# Fitting a nanobody to the strands of an SRPBCC protein

How can a binder grip a surface where greasy and charged groups lie side by side? On this SRPBCC family protein from Bacteroidota, the site mixes valine and leucine with lysine, arginine and glutamine. Covering the hydrocarbon is favorable, but polar groups that lose their water need new partners.

The target sequence: MEIESRVGQVMASQKYVFQLLSDFNNIAKFIPNEQVSDFVSDADSCSFTINNIGKFGMRIIEREPSKLLKIANDYQVPFSFNMWIQLKDVDTKDTRVKITLRAELNPLLKVVAQKPLTSFVEALVTKMETIRE

The starting nanobody (VHH): QVKLEESGGGLVQAGGSLRLSCAASGSTSSIAFLGWFRQAPGKEREFVADINWRSRITYYADSVKGRFTIYRDNYKNTVYLQMNSLKPEDTAVYYCNALTSTNLTDYWGQGTQVTVSS

All structures and binding outcomes here are computed, not measured. Residues are numbered sequentially along each chain, without an antibody scheme. Each round alters the baseline, the best design so far.

## The binding loops across the strands

What does F33W do in CDR1? The variant is predicted to bind worse. The binder's Phe33 rests against target Val7 and Arg96. Tryptophan may be too bulky there, though the variant cannot be placed reliably enough to tell.

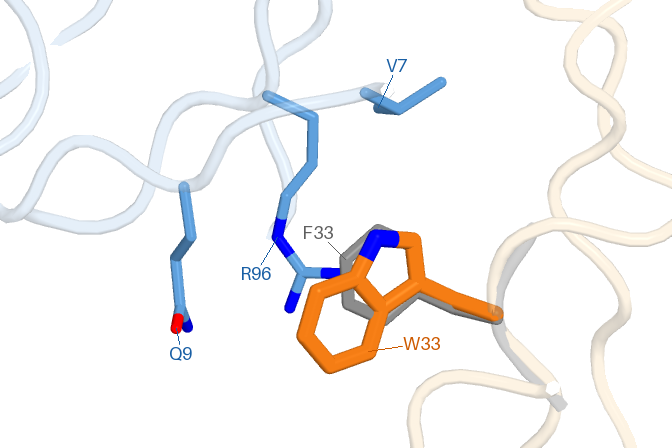
F33W overlaid on the baseline pose, with the old side chain gray, the new one orange, and target Val7, Gln9 and Arg96 blue. Dashes in these pictures mark polar contacts in a single prediction; some don't hold up in repeat predictions, and the text doesn't count them.

How do S101A, N103H and L104D fare together in CDR3? Predicted affinity falls, and the binding position becomes uncertain. Originally, binder Ser101 makes a backbone hydrogen bond to target Lys98, binder Asn103 bonds to target Gln86, and binder Leu104 nestles among target Val7, Gln86, Leu87, Lys88 and Lys98. Burying aspartate there could be costly, but any of the changes may contribute.

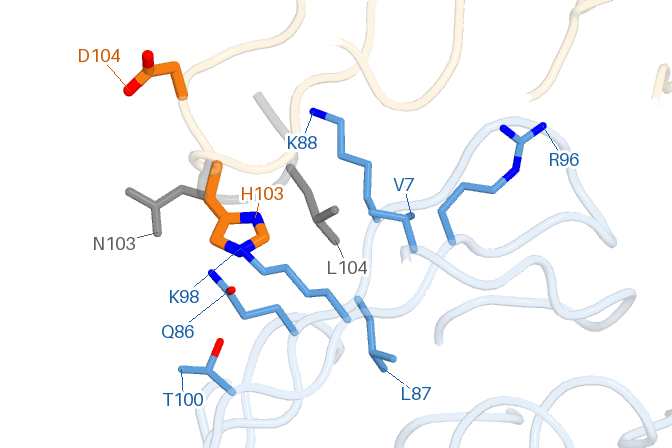
L104D and N103H on the baseline pose, near target Gln86, Lys88 and Lys98.

What about D50E and Y59T in CDR2, with L104V? The modelled interface deteriorates, leaving no dependable arrangement. In the baseline, Asp50 forms a salt bridge with target Arg96, and Tyr59 hydrogen-bonds to target Gln9. A longer acid may misalign that bridge, while threonine and valine may fall short of their partners.

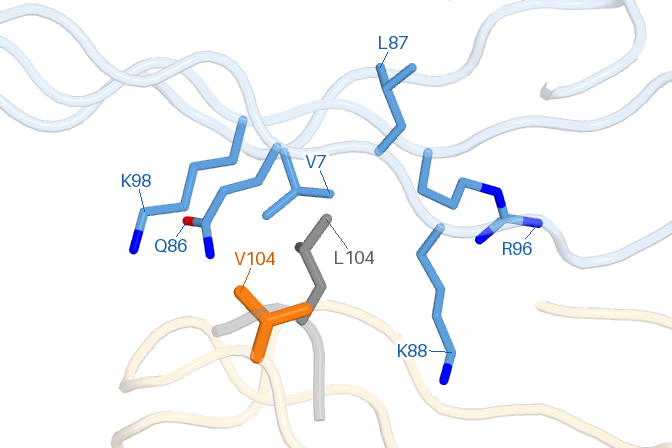
L104V on the baseline pose, among target Val7, Leu87, Lys88 and Lys98.

What happens with L104Y alone? It gives a poorer predicted binder whose placement is unclear. The binder's leucine offers only hydrocarbon to the patch around target Val7 and Leu87. Tyrosine brings a hydroxyl, which may find no partner there.

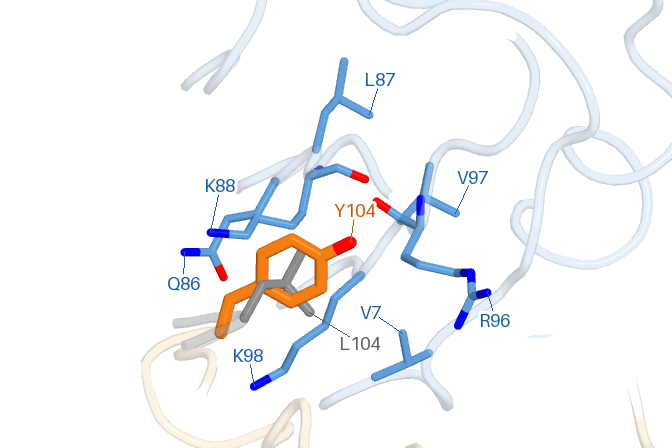
L104Y on the baseline pose, beside target Val7, Gln86, Leu87 and Val97.

How does L99T affect CDR3? Predicted affinity drops. The binder's Leu99 lies against target Arg96. Threonine's contacts are uncertain, but a shorter, more polar side chain probably covers less of the arginine's hydrocarbon stem.

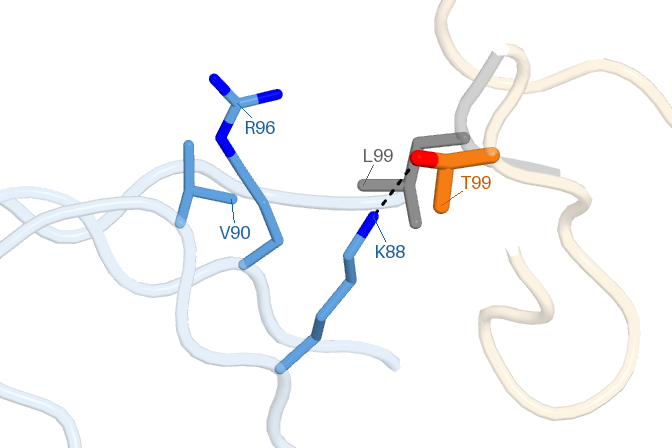
L99T with target Lys88, Val90 and Arg96.

What comes of S101W? This design is predicted to bind worse, with no trustworthy geometry. Binder Ser101 bonds to target Lys98 through its backbone, which tryptophan could also do, so the large ring may instead displace the loop.

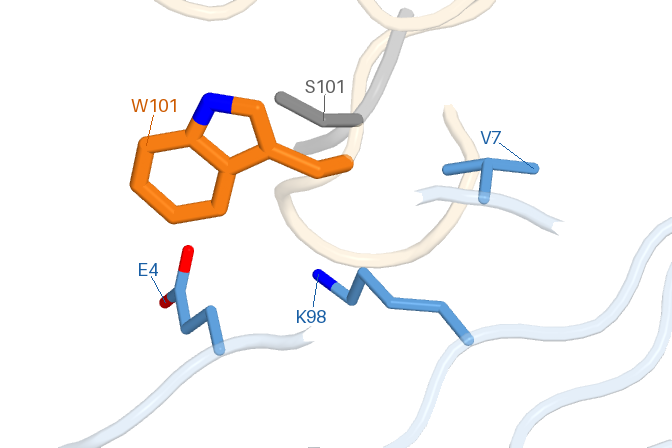
S101W with target Glu4, Val7 and Lys98.

What if F33L, L99V and S101Y are combined? The modelled interface worsens and has no clear arrangement. Binder Phe33 and Leu99, which both touch target Arg96, become smaller, while a ring arrives near target Lys98. Lost packing and crowding are both plausible.

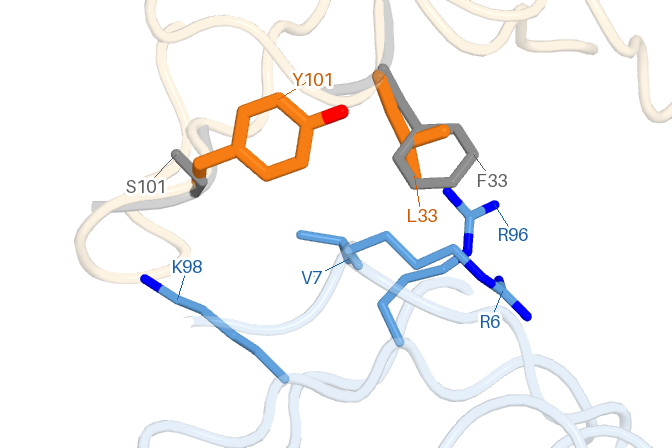
S101Y and F33L on the baseline pose, near target Val7, Arg96 and Lys98.

And S101L by itself? It yields a poorer predicted binder. Whether the backbone bond to target Lys98 survives is unknown, but a greasy, branched side chain may be ill suited to this polar neighborhood.

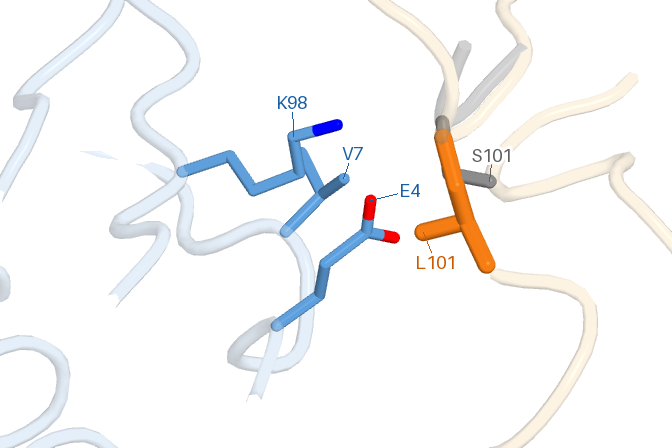
S101L with target Glu4, Val7 and Lys98.

## Around the target's Lys88 and Arg96

What follows from N52Q, Y59I and D106K? Predicted affinity falls, and no convincing complex emerges. Binder Asn52 only grazes target Val7, but isoleucine cannot reproduce the tyrosine's hydrogen bond to target Gln9. Binder Asp106 pairs with target Lys88, so reversing its charge may turn attraction into repulsion. This round cannot separate these effects.

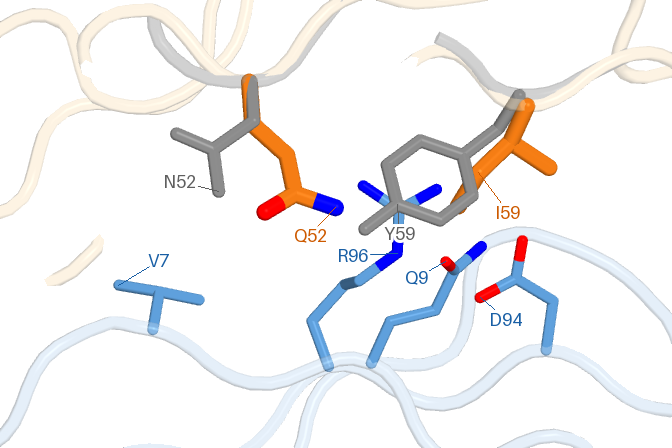
Y59I and N52Q on the baseline pose, near target Val7, Gln9 and Arg96.

How do F33E, N52Y and Y59T perform? The variant is predicted to bind worse, and its contacts are unresolved. Glutamate could in principle pair with target Arg96, but it replaces the ring covering that residue and target Val7. The other changes add bulk nearby and shorten the partner of target Gln9, so the cause remains open.

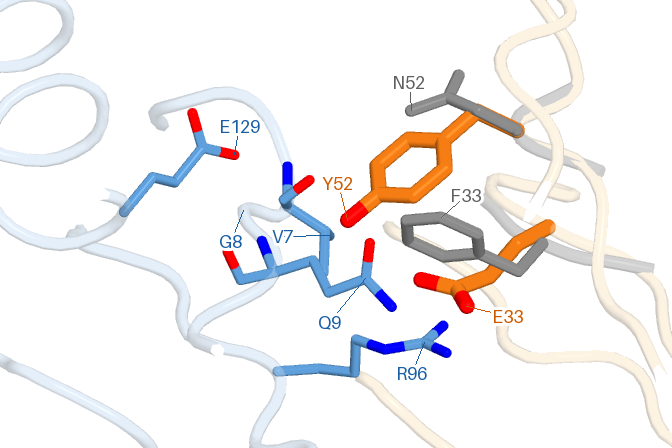
F33E and N52Y on the baseline pose, near target Val7, Gln9 and Arg96.

What do F33W, L99D and T102Y do together? The modelled interface deteriorates, with no settled fit. F33W is already unfavorable alone, and aspartate removes hydrocarbon that lies against target Arg96. Binder Thr102 merely brushes target Lys98, leaving the tyrosine's role unclear.

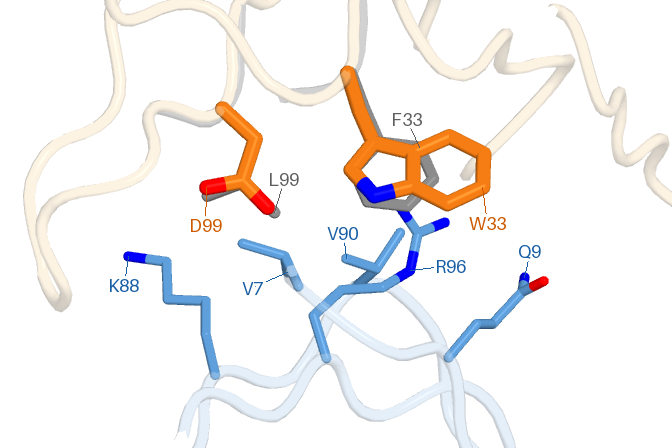
F33W and L99D on the baseline pose, near target Val7, Lys88 and Arg96.

What is the effect of L104G? Predicted affinity declines, and the nanobody's position is doubtful. Glycine has no side chain to fill the space between target Val7, Lys88 and Lys98, and it may also loosen CDR3. The starting design remains the baseline.

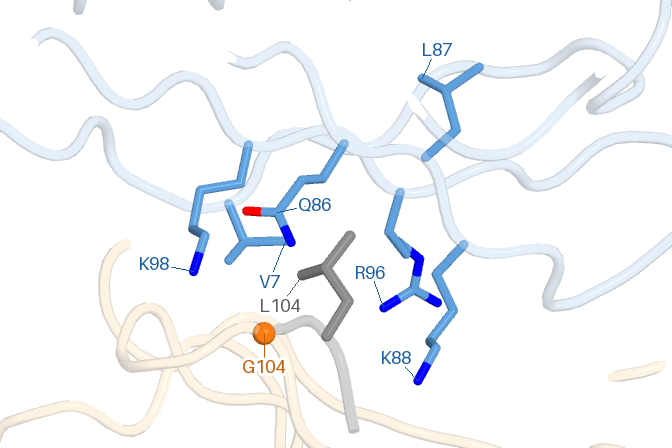
L104G with target Val7, Leu87, Lys88 and Lys98.

## The target's N-terminal stretch and neighboring strands

How does S101Q fare? It is predicted to bind better and joins the baseline. Binder Gln101 keeps the backbone bond to target Lys98 and adds a hydrogen bond to the backbone of target Ser5. Its slender, amide-tipped side chain seems to reach a partner that serine cannot, without the greasy bulk of leucine or tryptophan. Elsewhere, binder Leu99 gains contact with target Lys88, while binder Asn103 loses its bond to target Gln86.

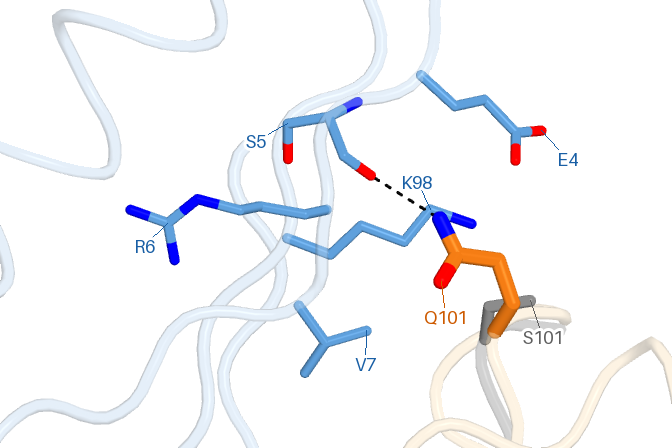
S101Q with target Glu4, Ser5, Val7 and Lys98.

What does Y59N do on this baseline? Predicted affinity rises sharply, and the change is kept. Binder Asn59 still hydrogen-bonds to target Gln9, without the tyrosine's packing. Binder Gln101 and Asp106 now press against target Lys98 and Lys88 respectively, while binder Leu99 leaves target Lys88. The shorter side chain may let the nanobody seat more comfortably, though these contacts do not fully explain so large a gain.

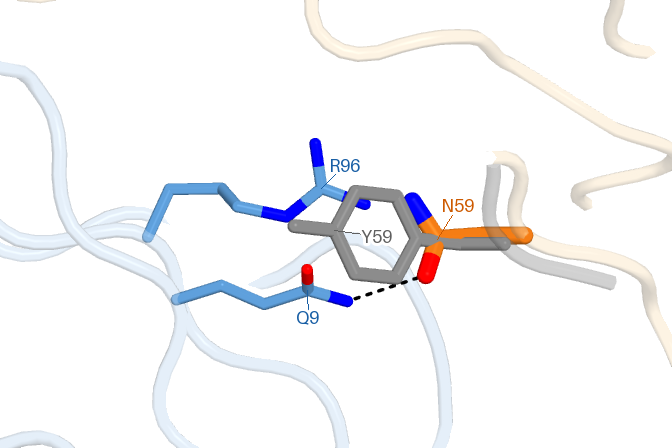
Y59N with target Gln9 and Arg96.

What happens with T102Q? Predicted binding is essentially unchanged, so the baseline keeps Thr102. Threonine skims target Lys98, and glutamine only skims that residue and target Glu4, suggesting that neither contributes much.

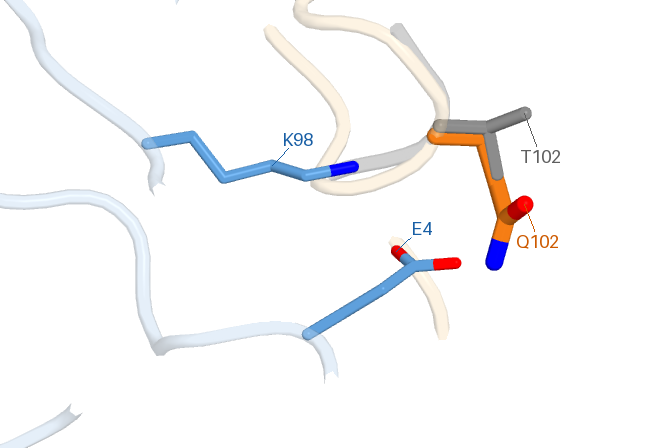
T102Q with target Glu4 and Lys98.

What about R54E and S55T in CDR2, with L104F? The modelled interface improves, and all three changes carry forward. Binder Phe104 retains the leucine's contacts, including a backbone hydrogen bond to target Lys88, and also reaches target Arg96 and Val97. Binder Leu99 regains target Lys88, while binder Gln101 trades packing against target Val7 and Lys98 for a bond to the backbone of target Glu4.

A ring without tyrosine's hydroxyl plausibly fills the patch better, although tyrosine was tried on a different baseline. Binder positions 54 and 55 make no lasting target contact before or after, but R54E could ease repulsion from this basic site, so no single change earns the credit.

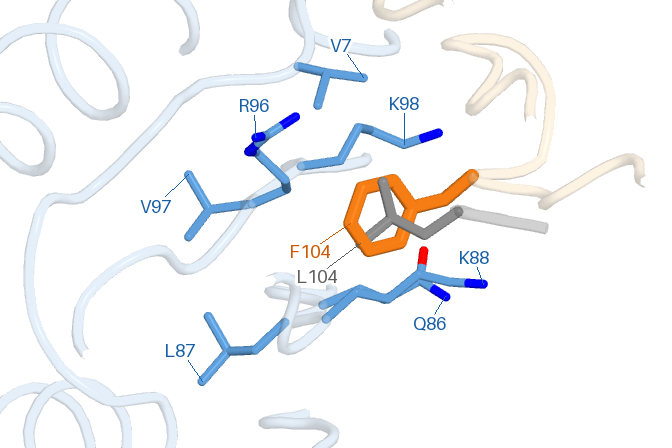
L104F with target Val7, Lys88, Arg96, Val97 and Lys98.

## The interface as a whole

The best design carries R54E, S55T, Y59N, S101Q and L104F. It is a far better predicted binder than the start, with a confidently modelled interface.

Its sequence: QVKLEESGGGLVQAGGSLRLSCAASGSTSSIAFLGWFRQAPGKEREFVADINWETRITNYADSVKGRFTIYRDNYKNTVYLQMNSLKPEDTAVYYCNALTQTNFTDYWGQGTQVTVSS

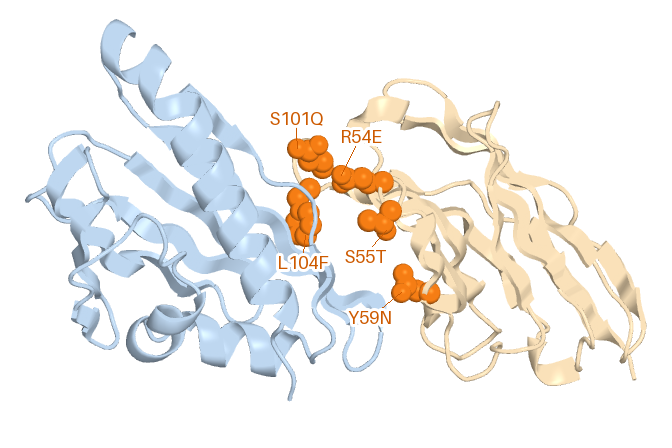
The whole complex, with the target pale blue, the binder pale orange, and the side chains changed from the start as orange spheres.

What does this target want from a binder? The predictions favor a nonpolar center: binder Phe104 against target Val7 and the strands bearing Lys88 and Lys98, with binder Phe33 and Leu99 against target Arg96. Binder Ala32 adds contact with target Val7, and framework Phe47 covers target Val90 and Asp91.

Around that center, they favor acids and amides. Binder Asp50 and Asp106 pair with target Arg96 and Lys88, though neither acid is tested alone. A short amide at binder position 59 meets target Gln9, and a longer one at 101 reaches the backbone of target Glu4 and Ser5.

In the binder, the predictions discourage tryptophan at 33, threonine at 99, bulky hydrophobic residues at 101, and glycine or tyrosine at 104. More tentatively, the combined changes argue against replacing the nonpolar contacts with acids, even beside the target's positive charges.